# A helical minibinder on an ARL9-like protein

The binder covered a surface made of short strands, the helices on either side of them and several loops, where nonpolar side chains lay among acidic and other polar ones. This surface belonged to ADP-ribosylation factor-like protein 9-like from Osteoglossocephalai, and the sequence used may represent just one domain. All structures and outcomes described here were computed, not measured.

Target sequence: MFIVRSSGSQVLVLGLDGAGKTSLLHYFAGNSLIQDVTPTEGFNAVSINKEDFHVEFLEIGGTENLRSYWKKYLCKAQVLVYVVDSSDARRFPLAKKHLHELIAGDPHLALVVLANKQDVAGACGITELHEALSLAEVGDERKLFLIGTYVKKGDSEIPSSVQDARDLIFHMISDSR

Starting binder sequence: NITPVEELTVPQALRQLRRLRARARRMVRDPSATREDKRALRRLIMRHLVWLSANGVSANELFEINAEVAEELIALAKQ

This is the structural model for those sequences.
Amino acid sequence: MFIVRSSGSQVLVLGLDGAGKTSLLHYFAGNSLIQDVTPTEGFNAVSINKEDFHVEFLEIGGTENLRSYWKKYLCKAQVLVYVVDSSDARRFPLAKKHLHELIAGDPHLALVVLANKQDVAGACGITELHEALSLAEVGDERKLFLIGTYVKKGDSEIPSSVQDARDLIFHMISDSR
Amino acid sequence: NITPVEELTVPQALRQLRRLRARARRMVRDPSATREDKRALRRLIMRHLVWLSANGVSANELFEINAEVAEELIALAKQ
Repeated sequence: MFIVRSSGSQVLVLGLDGAGKTSLLHYFAGNSLIQDVTPTEGFNAVSINKEDFHVEFLEIGGTENLRSYWKKYLCKAQVLVYVVDSSDARRFPLAKKHLHELIAGDPHLALVVLANKQDVAGACGITELHEALSLAEVGDERKLFLIGTYVKKGDSEIPSSVQDARDLIFHMISDSR
Repeated sequence: NITPVEELTVPQALRQLRRLRARARRMVRDPSATREDKRALRRLIMRHLVWLSANGVSANELFEINAEVAEELIALAKQ
């Protein structure tokens, strides 16, 4: 098997059900086609060609039955994007548990945590979420970024916070050092 | 007077990042700042964070900066 990753870096988008992953993927894709092309419902893929680079996103749903697939696809990822519903503090322990289990086997996997739903009343602050997910425990040897996002209802324009997240992800992929 | 981050040492980049963050906090309160001005500043701050990470500053060394910058960036984006 020939392994060449120069033109098609993979970004894996994970997070608990209800975190907002699919809506974020929609805005990341812009005009690119999102395909339900992997084994079953709950997998969404998009290839994004932007100027001089190509990025492949794979999103896997976060319901209990889909979480068993998360580790299977992790070995192909260059960047893990982990989406958390900032307004759902009751599930932070579960989100933390699955995140740490995912990344325990690869201390160098680049991690972007999206603190999503920052527009919702009662959403956890960014610093509080960093503590709640114990991100200091995993930040010594990996690239790790935490960024706040939200998605406006019915808006066809990419929200500013989501533009920032997309720009970060693209920059990390294009700067692969 | 912003030097491209790629031309700076790590200490210089950290100092320039601090100045950019102060500008972001002021820009949140500035009604004359355009959406484009705000986006440009957010992109510049994020470029510094990525560069610092790529040049030997661990995420834990950047911890206060990452969380605080994320607060600043989301506040600026909500305008």

The 79-residue binder met the target with its second and third helices and the loop between them. Below, residues numbered above 100 always belong to the target, and the rest to the binder. Each variant was made from, and compared with, the best design up to that point, called the baseline.

## Helix 3 and the end of helix 2

The first variant combined Ala54 to Ser with Ile74 to Leu. Ala54, near the end of helix 2, had no steady contact, while Ile74, in helix 3, rested against the target's Gln118, Gly148 and Tyr150. The pair was predicted to improve binding and became the baseline. Ser54 formed a hydrogen bond to Lys143, and Leu74 added Ile126 to the old contacts, although Met46 left Leu168. The new hydroxyl and the shifted branch point may both have helped, but this variant could not separate them.

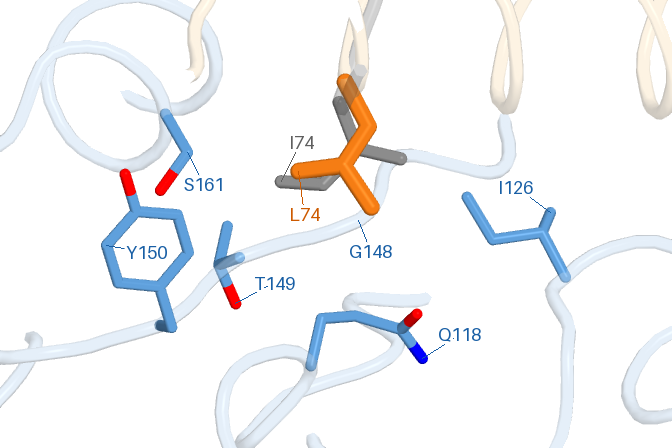
Ile74 to Leu, with the old side chain in gray, the new one in orange and target residues, including Gln118, Ile126, Gly148 and Tyr150, in blue. These views use one predicted model apiece and draw its polar contacts as dashes; the text goes by what most predictions agree on, which may be fewer bonds.

Ala59 to Gly altered the start of helix 3, where alanine touched the target's Gly139 and Leu144 and made a backbone hydrogen bond with Gly139. Predicted binding was essentially unchanged, and alanine stayed. Glycine kept the backbone bond but lost the packing, and neighboring Asn60 lost its bonds to Ala136 and Gly139. The methyl group apparently contributed little overall.

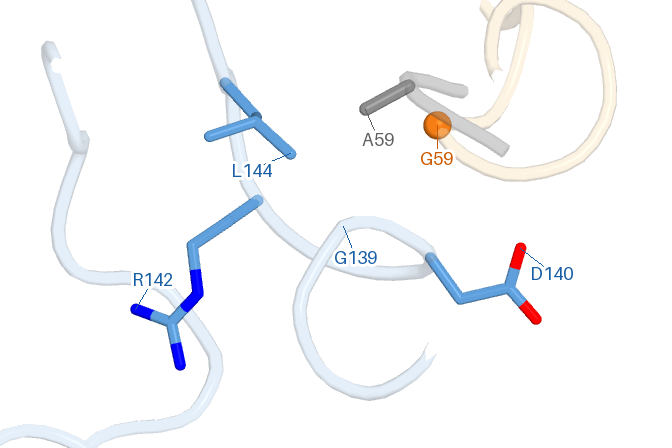
Ala59 to Gly, near the target's Gly139, Asp140 and Leu144.

Ala70 to Lys replaced a small residue of helix 3 that lay against the target's Ile126. By the model, this variant was far less likely to bind. Lysine reached both Ile126 and Ile147, but Glu71 lost its hydrogen bond to the Ile126 backbone and Ala67 parted from Thr127. A long, charged side chain probably fitted poorly between the isoleucines and disturbed the seating of the helix.

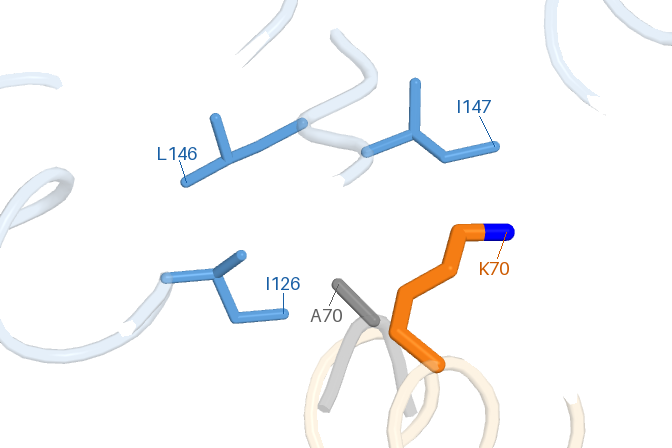
Ala70 to Lys, beside the target's Ile126, Leu146 and Ile147.

Leu74 to His was paired with Ala77 to Asn. The leucine had touched the target's Gln118, Ile126, Gly148 and Tyr150, and the alanine, one turn along, Ser160 and Ser161. Together the mutations were predicted to impair binding severely. Histidine retained only Gln118, and Lys78 lost Tyr150, while asparagine kept both serines and added a hydrogen bond to Asp164. Lost nonpolar packing was a plausible cause, though either mutation could have contributed.

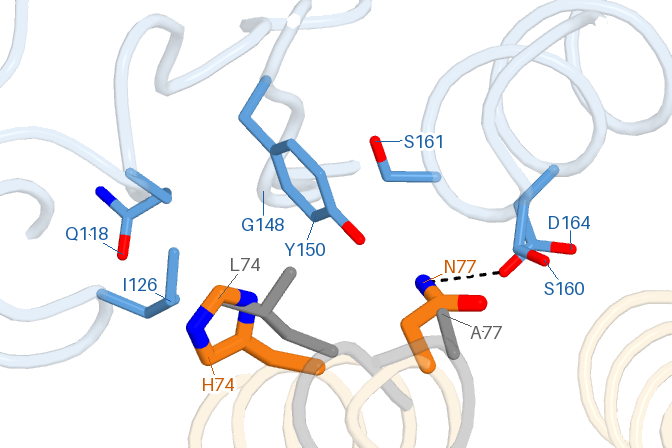
Leu74 to His and Ala77 to Asn, with the target's Gln118, Ile126, Tyr150, Ser160, Ser161 and Asp164.

## Around Asp164 and the connecting loop

Arg42 to Lys changed a residue of helix 2 that lay against the target's Asp164 and formed a salt bridge with it. The variant was more likely to bind, by the model, and was carried forward. Lysine preserved both interactions. Nearby, Arg35 gained contacts with Ile158 and Ser160, and Arg43 settled against Asp167, although Arg39 lost a hydrogen bond to Gln163. The smaller charged group may have given the surrounding arginines room to rearrange.

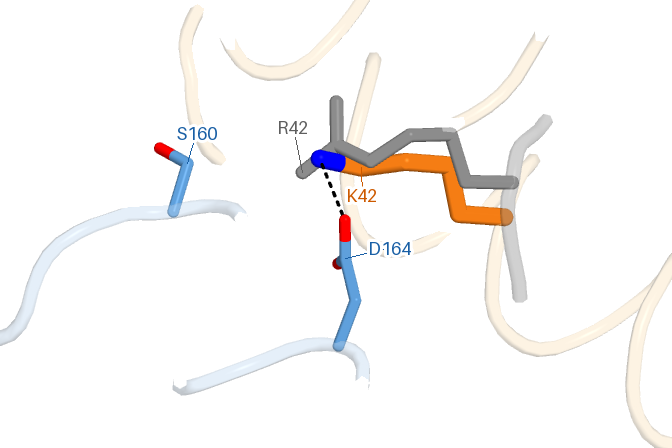
Arg42 to Lys, by the target's Ser160 and Asp164.

Lys42 to Asn came with Ser58 to His, altering both the partner of Asp164 and a loop residue that rested on the target's Asp140. A large loss of binding was predicted. Asparagine made a neutral hydrogen bond to Asp164, with Arg39 taking over the salt bridge, and histidine only grazed Asp140. Removing the charge or enlarging the loop residue could each have been responsible.

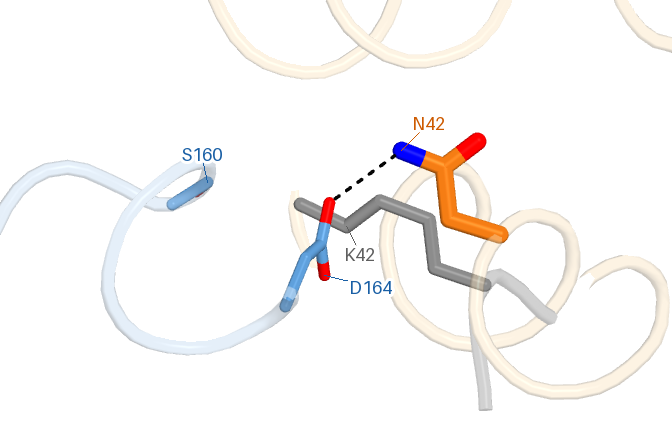
Lys42 to Asn, by the target's Ser160 and Asp164.

Ala77 to Ser added a hydroxyl where alanine touched the target's Ser160 and Ser161 and bonded through its backbone to Tyr150. The variant was about as likely to bind as the baseline, by the model, and was not adopted. Serine kept the packing but exchanged the Tyr150 bond for one to Asp164, perhaps an even trade.

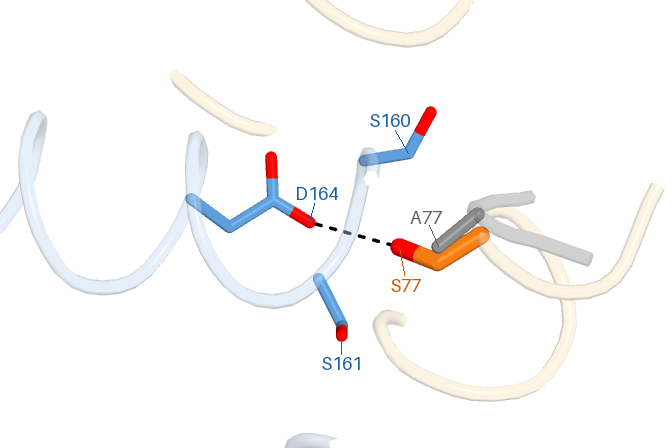
Ala77 to Ser, with the target's Ser160, Ser161 and Asp164.

## The binding faces and edges of both helices

Asn55 to Arg changed a residue at the end of helix 2 that had no steady contact with the target. The mutation was predicted to impair binding greatly. Arginine found no partner either, while distant Arg35 lost its bonds to Glu157, Ile158 and Ser160. Local contacts did not explain the result, though an effect on the turn into the loop was conceivable.

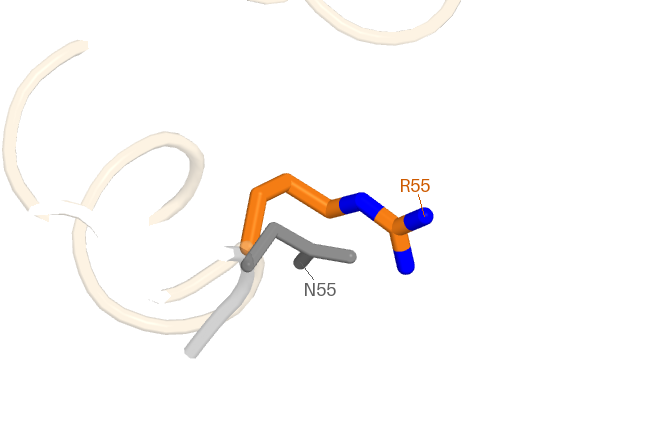
Asn55 to Arg, with no target residue close enough to be drawn.

Val50 to Ser was combined with Asn60 to Asp. Val50, in helix 2, sat among the target's Phe145, His171, Met172 and Asp175, and Asn60 formed a hydrogen bond to Asp140. This variant was much less likely to bind, by the model, which could not place it reliably on the target. No new contacts could therefore be trusted. Serine would be expected to weaken nonpolar packing and aspartate to repel Asp140, but their effects were not separated.

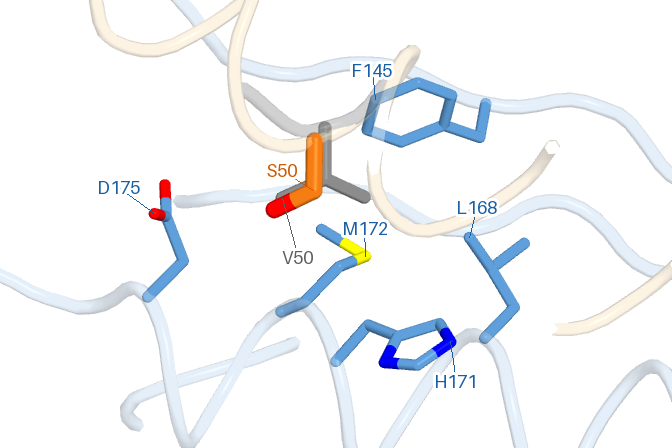
Val50 to Ser, laid onto the baseline's pose, among the target's Phe145, Leu168, His171, Met172 and Asp175.

Arg35 to Gln and Ala70 to Ile were made together. Arg35, early in helix 2, had a salt bridge with the target's Glu157 and hydrogen bonds to Ser160 and the Ile158 backbone, while Ala70 touched Ile126. Predicted binding fell sharply. Glutamine held no steady contact, Arg39 lost Gln163 and Asp167, and isoleucine still touched only Ile126. The cause may have been lost charge pairing, crowding at position 70, or both.

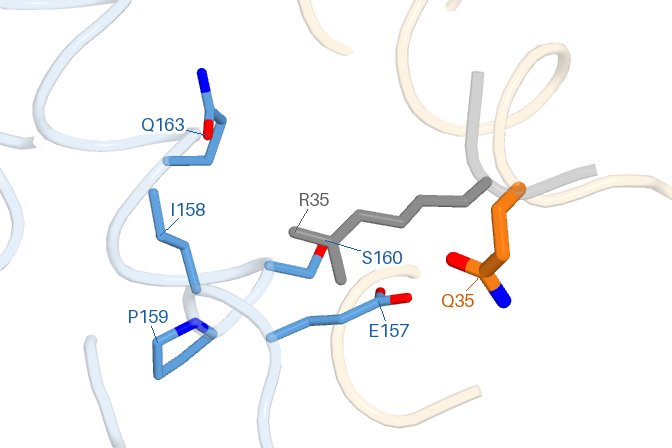
Arg35 to Gln, near the target's Glu157, Ile158, Ser160 and Gln163.

Arg39 to Met replaced a residue of helix 2 that lay along the target's Gln163 and paired with Asp167. The model made this variant far less likely to bind. Methionine merely brushed Gln163, and Arg35 lost Glu157 and Ser160. Although long and flexible like arginine, methionine lacked the positive charge that this acidic stretch seemed to favor.

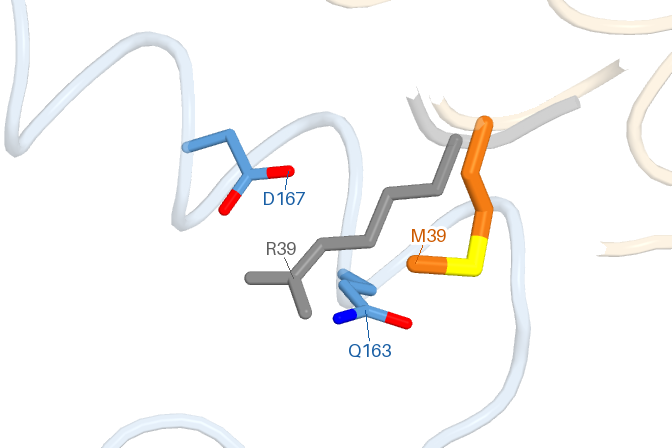
Arg39 to Met, opposite the target's Gln163 and Asp167.

Ala70 to Lys was tried again, now with Leu73 to Lys. Ala70 rested on the target's Ile126, and Leu73 made only glancing contact with Ile147 and Asp164. The pair was predicted to impair binding heavily, and no dependable arrangement of the complex emerged. Lys70 had already fared badly alone, so the share due to Lys73 was unclear.

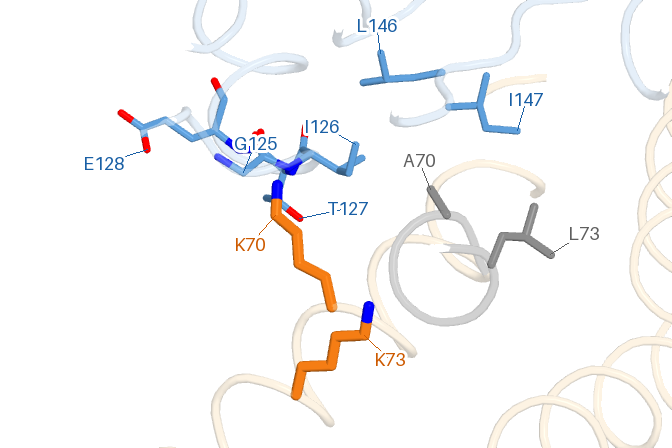
Ala70 to Lys and Leu73 to Lys, laid onto the baseline's pose, near the target's Ile126, Thr127, Leu146 and Ile147.

## The contacts of Lys143 and Tyr150

Ser54 to Ala reversed an earlier mutation, at a serine that now formed hydrogen bonds with the target's Lys143 and Asp175. The reversal was predicted to impair binding, so serine stayed. Alanine scarcely reached either residue. This single change suggested that the hydroxyl was useful in its own right, probably because it could both donate and accept hydrogen bonds between oppositely charged partners.

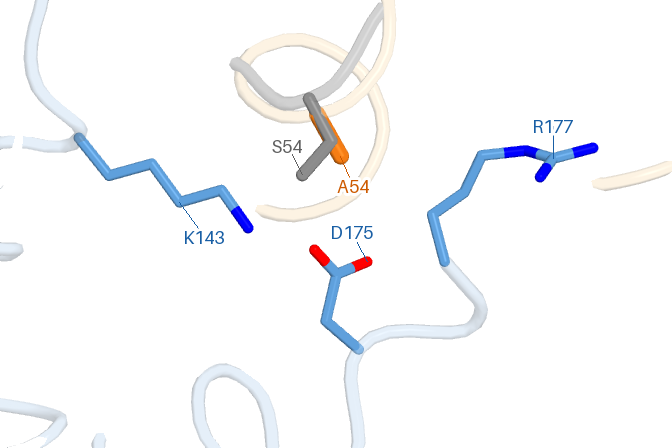
Ser54 to Ala, near the target's Lys143, Asp175 and Arg177.

Leu74 to Tyr put an aromatic ring where leucine met the target's Gln118, Gly148 and Tyr150. The variant was far less likely to bind, by the model. Tyrosine kept no steady contact, and Arg35 lost its hold on Ile158 and Ser160. Taken with the histidine variant, this suggested a site better suited to an aliphatic side chain than to a rigid, partly polar ring.

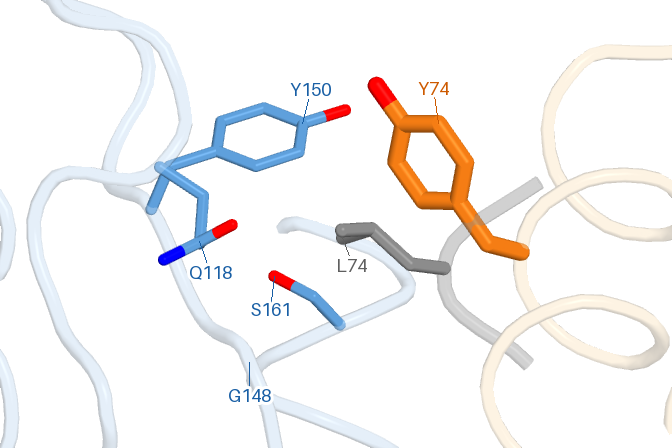
Leu74 to Tyr, with the target's Gln118, Gly148, Tyr150 and Ser161.

## Along helix 2

Arg39 to Phe returned to the residue that touched the target's Gln163 and formed a salt bridge with Asp167. Predicted binding declined, though less steeply than with methionine. The ring lay against both residues, while Arg43 lost its packing on Asp167. Its broad surface may have partly compensated for the missing charge.

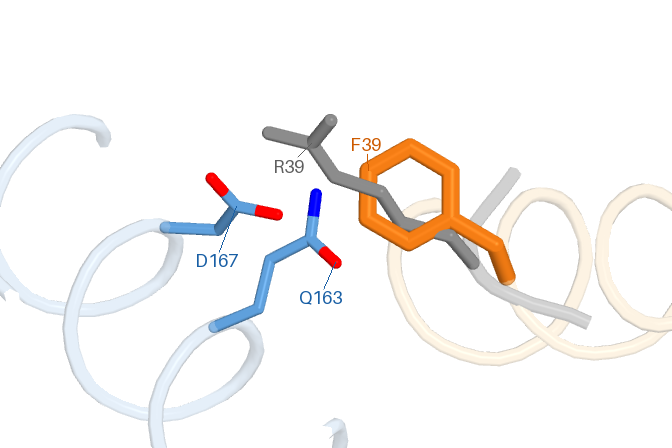
Arg39 to Phe, opposite the target's Gln163 and Asp167.

Val50 to Ile added a carbon to the side chain surrounded by the target's Phe145, His171, Met172 and Asp175. By the model, the variant was less likely to bind. Isoleucine kept all these contacts and also reached Leu168, while Arg35 gave up a hydrogen bond to Ser160 and Lys42 gained one. The contacts offered no clear explanation, though valine may already have filled the available space.

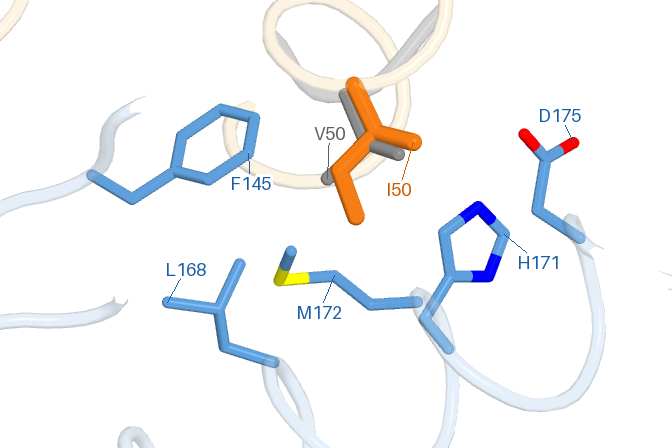
Val50 to Ile, among the target's Phe145, Leu168, His171, Met172 and Asp175.

Lys38 to Leu changed a residue of helix 2 with no steady target contact. It was predicted to improve binding and was kept. Leucine made no steady contact either, but the charge pairs along the helix shifted. Arg39 and Arg43 gained salt bridges with Asp164, and Arg47 with Asp175, while Arg35 released Glu157, Ile158 and Ser160. The effect was presumably indirect, perhaps arising from a steadier helix or less repulsion among its positive charges.

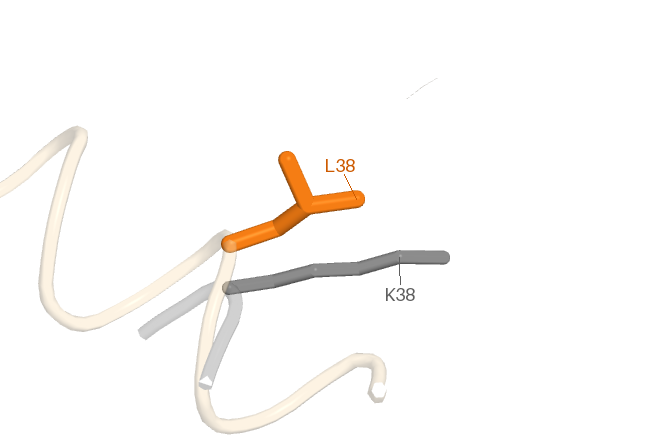
Lys38 to Leu, with the previous binder laid onto the new pose and no target residue close enough to be drawn.

## The whole interface

The best design carried Lys38 to Leu, Arg42 to Lys, Ala54 to Ser and Ile74 to Leu. It was far more likely to bind than the starting design, by the model, and its interface was predicted with confidence.

Final binder sequence: NITPVEELTVPQALRQLRRLRARARRMVRDPSATREDLRALKRLIMRHLVWLSSNGVSANELFEINAEVAEELLALAKQ

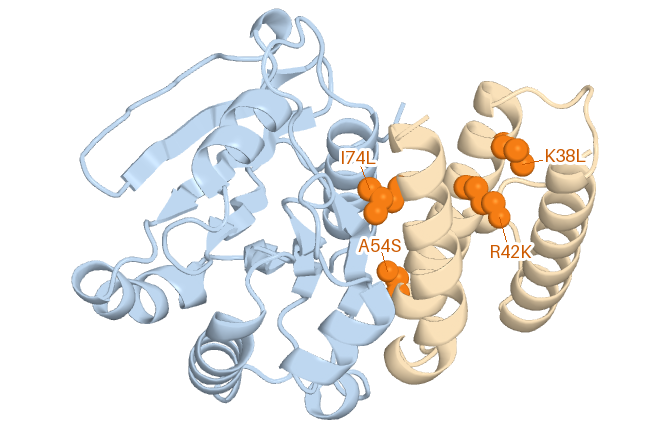
The final complex, with the target in pale blue, the binder in pale orange and the side chains that differ from the start as orange spheres.

On helix 2, the predictions favored positive side chains facing the target's Asp164, Asp167 and Asp175, supplied in the end by Arg39, Arg43 and Arg47. Lysine was preferred to arginine at position 42, although neither it nor Arg35 held a steady contact in the final complex. Valine suited position 50, against Phe145, His171 and Met172, and a small hydroxyl suited position 54. Away from direct contact, the model preferred leucine to lysine at position 38 and asparagine to arginine at position 55.

On helix 3, the favored design anchored Asn60 at the target's Gly139 and Asp140, laid Phe63 against Ile126, His130 and Leu146, and bonded Asn66, Glu71 and Lys78 to the target's backbone, although none of these was tested alone. The predictions favored a small residue at position 70, beside Ile126, and leucine at position 74, against Gln118 and Tyr150. They tolerated glycine at 59 and serine at 77. They weighed against lysine at 70, rings at 74, uncharged hydrophobic residues at 39 and extra bulk at 50, even where the replacement touched more of the target.